# Reviewing minibinder substitutions against a GntR family regulator

The target is an actinomycete transcriptional regulator of the GntR family, annotated as a repressor for the pyruvate dehydrogenase complex. The binding site is a helical surface that mixes hydrophobic and charged side chains, and the binder has 67 residues. Every complex described here is modeled, and every binding outcome is a prediction rather than a measurement.

Target sequence: MAQDVARPSLADALTERMLELIRADGLRPGDRLPSARELSQRFAVTTPTLREALRRLEATGAVQLRHGSGIYVGADLERVVIPNPNVGELEADRLLQLLDARLLIEPPLAGRAARLAGPADVELLRAILDQAGADLRGGEPAGRNAAARPAPHGSHTHASDAEARLHKANMSFHSEVAGVAGNSVLCEVIDSLLTVHASEQREIQRIFDDRVRDFEEHSAILAAIEAGAEADAEALMRSHLTDIKHVIEQRLA

Starting binder sequence: MTEKDKKLEKKALEYLMEIKINPWAQGEHDAAKRFKKTLNPEERKEAIKLIREKFGDKFEDFVKEIE

In silico complex, binder last:
Amino acid sequence: MAQDVARPSLADALTERMLELIRADGLRPGDRLPSARELSQRFAVTTPTLREALRRLEATGAVQLRHGSGIYVGADLERVVIPNPNVGELEADRLLQLLDARLLIEPPLAGRAARLAGPADVELLRAILDQAGADLRGGEPAGRNAAARPAPHGSHTHASDAEARLHKANMSFHSEVAGVAGNSVLCEVIDSLLTVHASEQREIQRIFDDRVRDFEEHSAILAAIEAGAEADAEALMRSHLTDIKHVIEQRLA
Amino acid sequence: MTEKDKKLEKKALEYLMEIKINPWAQGEHDAAKRFKKTLNPEERKEAIKLIREKFGDKFEDFVKEIE
């Protein structure tokens, strides 16, 4: 008999309901989830079936199974996305609209940051970039695909950890540059653009994958900020975001 | 600024950097725990004061984690 391959597995369906429960209960990374027994009762499934769904979620980083302690929401909850290799025109339009919003806001704020930055601001930005540079050099694995092996305790492979750290450093660099400009409302707007659509930001970074170029462009922006070069900092930030937009247009055209 | 204040300022910068580069909620929690283990309560108050002097209220959510 031919197997029916048209339907998602029970484990896939259960994974979706776990994510819905986490969102509906307002759980955040580090929060404790109900026990596996309570979850199997809520979802009306056997414990072995639930265990498989939990294992899949742990492999993605959406939950963390702590031996003898329970189940916790993982740091990658907002980054759990079923991979979609088909980035269509609608998805491309969304990514480009996100970058257009950043292009309206971030370059002027980088210019203001160059005018307003004090030594402490520069020291923090430099510490972020120095660590990103170290992660880039120390995380030079055989390839991105070699880093896809999950660990049972919510740990990630070295290459996967390096990519997650580089993504965080990238977002933090942009938000900290904006923060130096001194407008807390605009900081909240930038933080929202960078975090609420984290899956889109990760997709942008997957497409714009020249990590050395990205690091060099950030370093140039910081150098302009440190020098107090307002026009240069604005122009460099604009050029940086425009480069990203161009790469996305070329790859998705 | 004393040599003690410079040491506390370096610890404060290290804390802020750690939370800015850590992608995991557990990593942010661990950074706060490490900070509280390495500084006694008086040193912690002084380091927090230095953060506020240098950055105003910009990092108050993270400062509250180490009070």

At the start, the binder's first helix lays Leu13, Met17, Lys20 and Ile21 along a target stretch running from Glu123 to Gln131. Binder Lys20 also reaches target Ser172 and Glu176, while binder Pro23 meets target Ala164 and Arg165. Further along the binder, Lys54, Phe55, Lys58 and Phe59 face the target's Ala120, Asp121, Leu124 and Glu176.

Each mutant is built from, and compared with, the best design so far, called the working design. Substitutions always refer to the binder.

## Leu13→Ala and Leu50→Phe

Bearing Leu13→Ala and Leu50→Phe, the binder is predicted to bind the target much less strongly, and it cannot be placed reliably. Leu13, in helix 1, rests against target Glu123 and Leu124, which alanine may be too short to reach. Leu50, in helix 3, has no regular target contact, but a bulkier ring there could disturb the binder's fold.

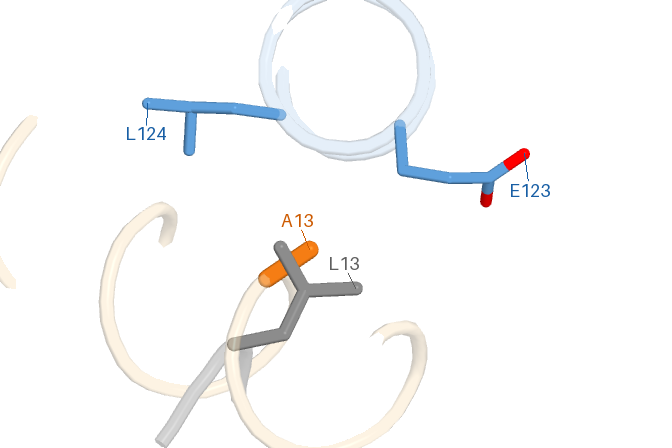
Leu13→Ala beside target Glu123 and Leu124, with the old side chain gray, the new one orange and target residues blue. Only one of the repeated predictions is pictured each time, with dashes for its possible hydrogen bonds; only those that persist from model to model count as bonds in the text.

## Leu13→Ile and Ile19→Gln

Leu13→Ile with Ile19→Gln is evaluated for its effect on binding, and the computed call is favorable. Ile13 stays hydrophobic but only grazes target Ala127, and Gln19 gives up a faint contact with target Lys168.

The binder shifts, bringing its Met17 against target Ile128 and its Lys54 and Phe55 against target Glu123. Binder Lys20 loses target Ser172, including their backbone hydrogen bond, and Lys54 leaves target Ala120. Any gain plausibly comes from this reseating, since neither new side chain adds much contact. Both substitutions enter the working design.

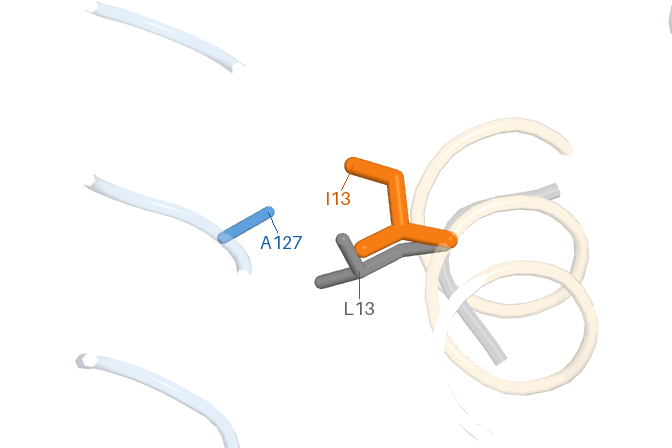
Leu13→Ile near target Ala127, with the old binder laid onto the new pose.

## Ala25→Pro, Lys54→Asn and Lys58→Arg

Ala25→Pro, Lys54→Asn and Lys58→Arg together give a predicted improvement on the working design, in a different pose. In the loop after helix 3, Lys58 lies along target Ala120, Asp121 and Leu124, forming a salt bridge only with Asp121. Arg58 bridges both Asp121 and Glu176 and touches Gly179. Its broad guanidinium group is well suited to spanning neighboring carboxylates.

Asn54 trades the lysine's salt bridge with target Glu123 for contact with Ala120. Pro25 stays off the target, though it may stiffen its loop. Their separate contributions are unknown, and all three are carried forward.

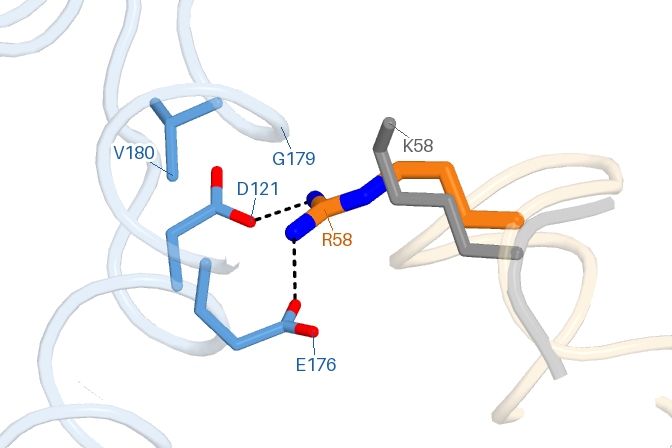
Lys58→Arg with target Asp121, Glu176, Gly179 and Val180, the old binder laid onto the new pose.

## Glu28→Ala and Phe59→Tyr

With Glu28→Ala and Phe59→Tyr, the binder is expected to bind far more weakly than the working design, and no dependable pose emerges. Loop residue Phe59 sits against target Leu124 and Glu176, where an added hydroxyl might be crowded or buried without a partner. Glu28, in helix 2, has no lasting target contact but is not ruled out as the cause.

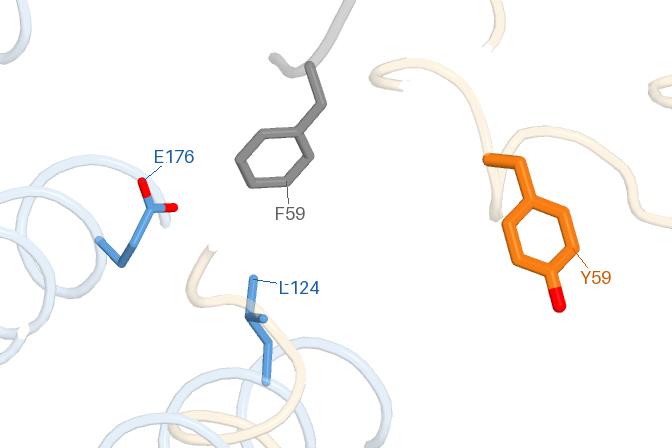
Phe59→Tyr near target Leu124 and Glu176, laid onto the earlier pose.

## Leu16→Tyr and Glu28→Asp

On this prediction, Leu16→Tyr and Glu28→Asp would make binding much weaker, leaving the binder's placement uncertain. Leu16, in helix 1, only brushes target Leu124, and a large aromatic ring may not fit there. Aspartate keeps the charge at position 28 but generally suits helices less well.

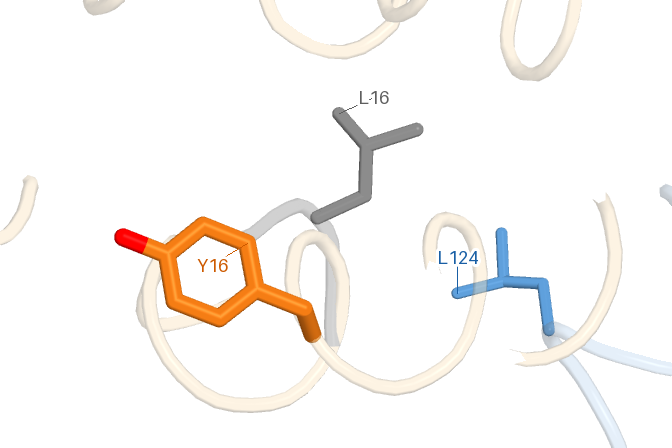
Leu16→Tyr near target Leu124, laid onto the earlier pose.

## Ile21→Val, Pro25→Arg and Glu28→Asp

Bearing Ile21→Val, Pro25→Arg and Glu28→Asp, the binder has much lower predicted affinity and no reliable pose. Ile21 contacts target Ile128, Gln131 and Ala169 from helix 1, so losing a carbon could loosen that fit. The other two positions are off the interface and could act through the binder's shape.

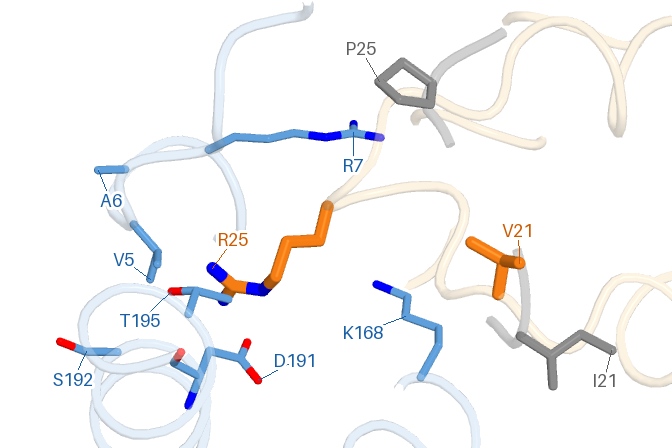
Ile21→Val and Pro25→Arg laid onto the earlier pose, with target residues including Arg7, Lys168 and Asp191.

## Pro25→Ile and Gln26→Thr

For Pro25→Ile with Gln26→Thr, the computed call is strongly unfavorable, and the complex is poorly defined. Neither loop residue holds a target contact in the working design, so contacts do not explain this. Adjacent β-branched residues may favor a different loop conformation.

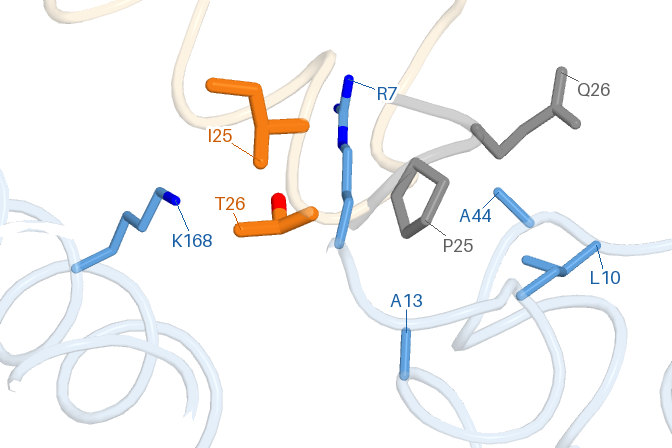
Pro25→Ile and Gln26→Thr laid onto the earlier pose, with target residues including Arg7, Leu10 and Lys168.

## Glu28→Tyr and Arg58→Lys

Glu28→Tyr with Arg58→Lys is a large predicted regression, without a trustworthy pose. Lysine keeps the charge but may hold target Asp121 and Glu176 less securely than arginine. However, earlier designs dock with Lys58, and the starting one bridges both acids, so the tyrosine in helix 2 may matter as much or more.

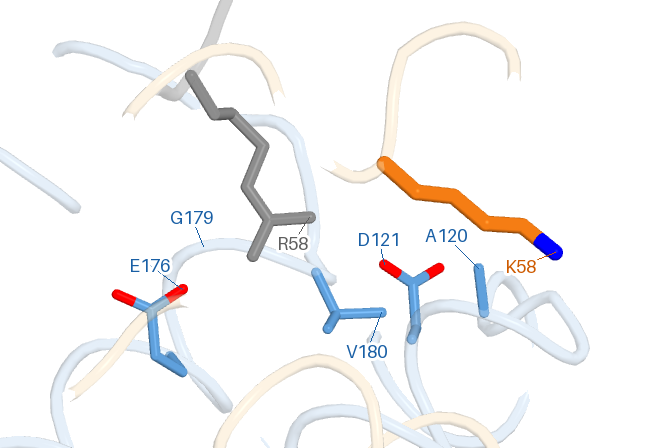
Arg58→Lys with target Asp121, Glu176 and their neighbors, laid onto the earlier pose.

## Lys20→Asn and Gln26→Asp

The mutant with Lys20→Asn and Gln26→Asp is expected to bind far more weakly than the working design and finds no settled position. Binder Lys20 has by now regained its backbone hydrogen bond to target Ser172, and it forms a salt bridge with Glu176. Short, neutral asparagine cannot supply that bridge, which is a likely cause, although the new loop charge at 26 could contribute.

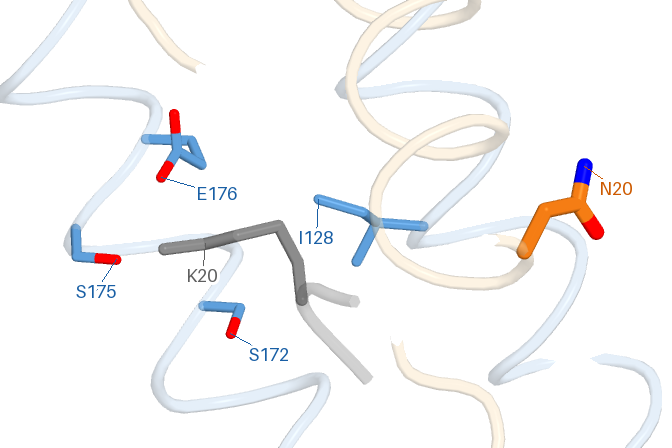
Lys20→Asn with target Ile128, Ser172, Ser175 and Glu176, laid onto the earlier pose.

## Asn22→Asp and Phe55→Leu

On this prediction, Asn22→Asp and Phe55→Leu would weaken binding greatly, with the pose left in doubt. Phe55, in helix 3, covers target Ala120, Asp121 and Leu124, and leucine offers less surface for that role. Loop residue Asn22 only skims target Lys168, and any attraction from an aspartate there appears insufficient to rescue the pair.

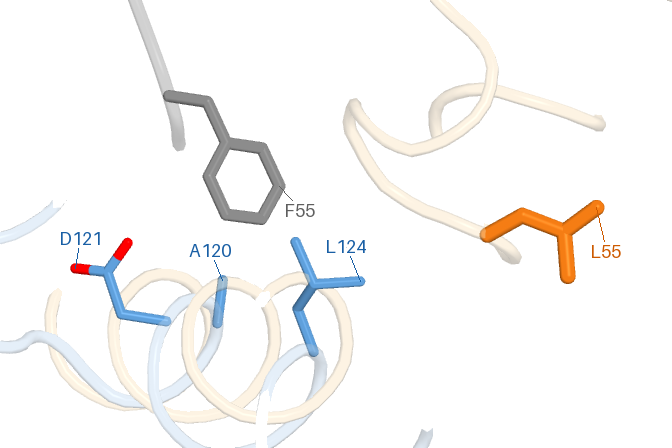
Phe55→Leu with target Ala120, Asp121 and Leu124, laid onto the earlier pose.

## Trp24→Glu, Asn54→Thr and Asp61→Trp

Bearing Trp24→Glu, Asn54→Thr and Asp61→Trp, the binder is predicted to bind much less strongly, though it still docks in a shifted pose. Glu24 loses the tryptophan's slight contact with target Ala164, Thr54 keeps only a marginal one with Ala120, and binder Phe55 leaves target Asp121. Position 61, in helix 4, stays off the target. A looser helix 3 may contribute, but these small changes do not fully explain the drop.

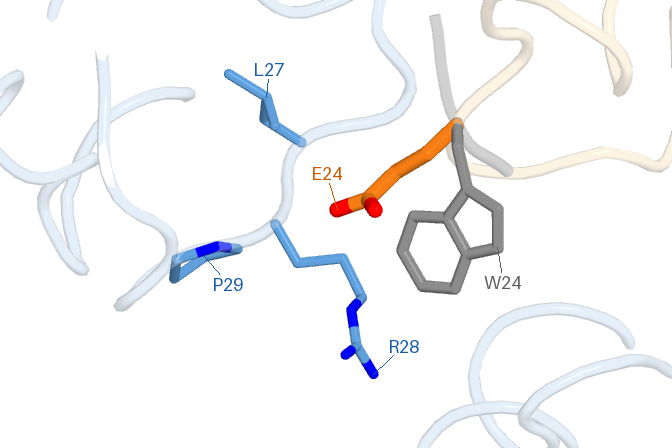
Trp24→Glu near target Leu27, Arg28 and Pro29, with the old binder laid onto the new pose.

## Phe55→Ile and Arg58→Leu

The computed call on Phe55→Ile with Arg58→Leu is strongly unfavorable, and no credible pose remains. Isoleucine removes the ring over target Ala120 and Leu124, while leucine cannot form salt bridges with Asp121 and Glu176. Either loss could be enough.

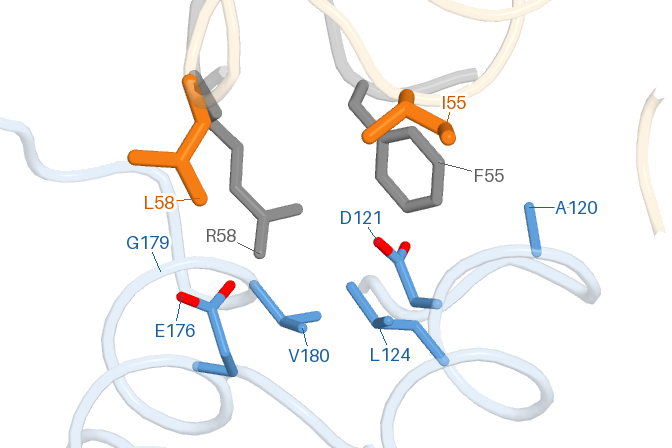
Phe55→Ile and Arg58→Leu with target Ala120, Asp121, Leu124 and Glu176, laid onto the earlier pose.

## Trp24→Asp and Gln26→Glu

Trp24→Asp with Gln26→Glu brings essentially no predicted change, and the working design stays as it is. The pose shifts and the light contact with target Ala164 disappears, with neither new acid engaging the target. Trp24 therefore seems dispensable, which points toward positions 54 and 61 in the mutant carrying Glu24.

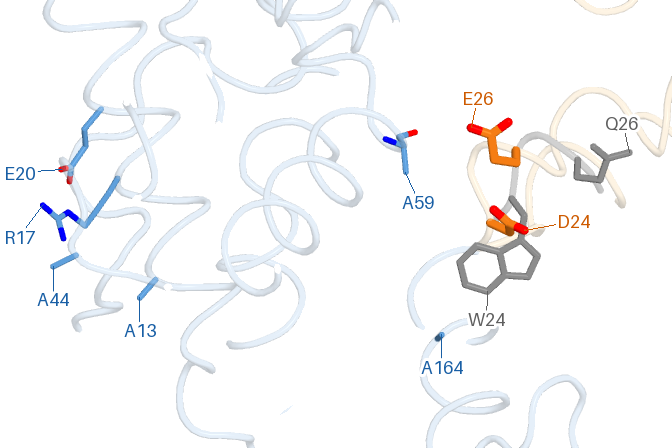
Trp24→Asp and Gln26→Glu, with target residues including Arg17, Glu20 and Ala164.

## Leu16→Ala and Pro25→Leu

With Leu16→Ala and Pro25→Leu, the binder is expected to bind far more weakly, and its position is unresolved. The only direct contact at stake is Leu16's slight one with target Leu124. Mutants with either a larger or a smaller residue at 16 fare poorly, so leucine may support the binder's own packing, though losing the loop proline is equally plausible.

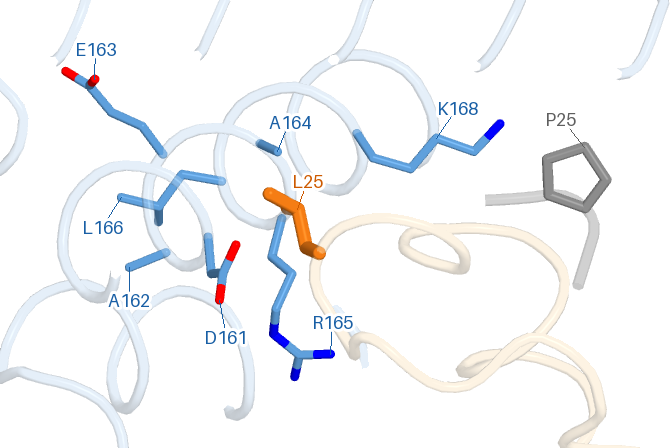
Pro25→Leu beside target residues including Asp161, Ala164, Arg165 and Lys168, laid onto the earlier pose.

## Met17→Ile, Pro23→Asp and Arg58→Asn

On this prediction, Met17→Ile, Pro23→Asp and Arg58→Asn would make binding much weaker, with no convincing pose. Asn58 lacks the charge to pair with target Asp121 and Glu176. Asp23 replaces the ring that meets target Ala164 and Arg165. Ile17 puts a branched side chain where flexible methionine fits against target Ala127, Ile128 and Gln131. The effects cannot be separated.

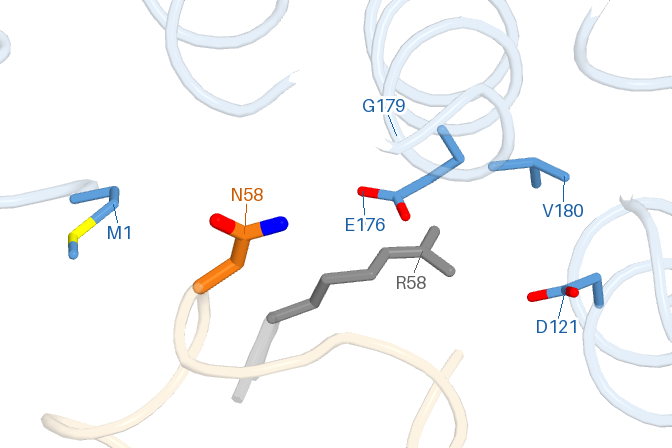
Arg58→Asn with target Asp121, Glu176, Gly179 and Val180, laid onto the earlier pose.

## Met17→Ala and Asp30→Glu

Bearing Met17→Ala and Asp30→Glu, the binder is predicted to bind the target more strongly. Ala17 keeps contact with target Ala127 and Ile128 but gives up Gln131, and the pose shifts so that binder Ile21 also meets target Arg165. The small side chain may let helix 1 settle more snugly. Glu30 stays off the target but could stabilize helix 2, so neither substitution takes sole credit. Both are kept.

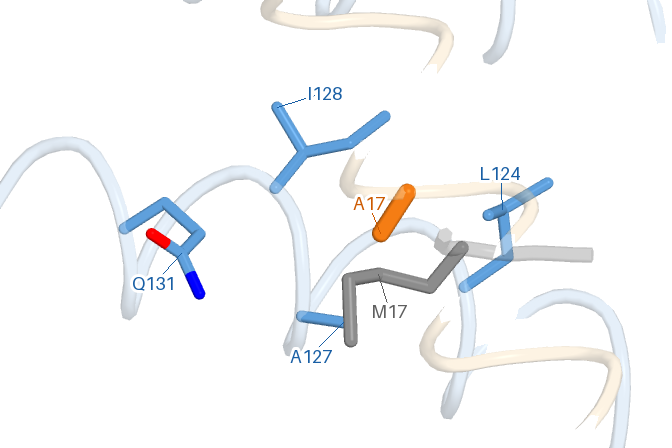
Met17→Ala with target Leu124, Ala127, Ile128 and Gln131.

## The resulting design

This last mutant is the best overall, with a confidently modeled interface and much better predicted binding than the start. It carries Leu13→Ile, Met17→Ala, Ile19→Gln, Ala25→Pro, Asp30→Glu, Lys54→Asn and Lys58→Arg. In its pose, binder Ile13 lies against target Ala120, Glu123 and Leu124, and binder Gln26 reaches target Arg23.

Final binder sequence: MTEKDKKLEKKAIEYLAEQKINPWPQGEHEAAKRFKKTLNPEERKEAIKLIRENFGDRFEDFVKEIE

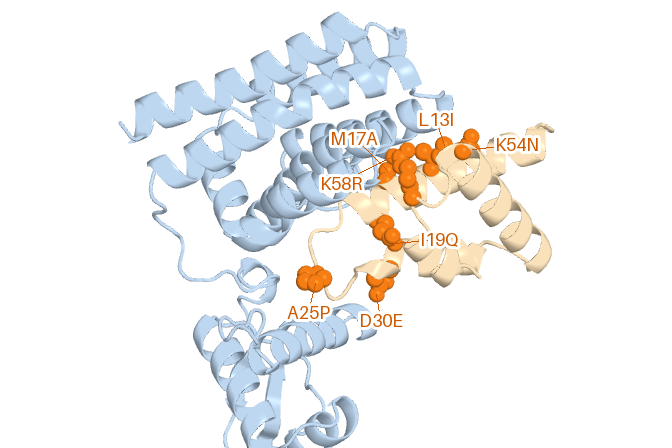
The final complex, with the target pale blue, the binder pale orange and side chains that differ from the start as orange spheres.

## What this target wants from a binder

The predictions favor hydrophobic cover over the target's Ala120, Leu124, Ala127 and Ile128. On the binder, that means a branched aliphatic residue at 13, a small one at 17, isoleucine at 21 and phenylalanines at 55 and 59, with Pro23 against target Ala164 and Arg165. They also favor long, positive side chains beside that patch: binder Lys20 paired with target Glu176, and binder Arg58 spanning Asp121 and Glu176.

The modeled results argue against removing those charges, shrinking Ile21 or Phe55, or adding a hydroxyl at 59. Binder Leu16, Pro25 and Glu28 also deserve caution despite having little or no target contact, whereas positions 24 and 26 can tolerate acids. Because every mutant combines substitutions, these preferences are inferences rather than isolated effects.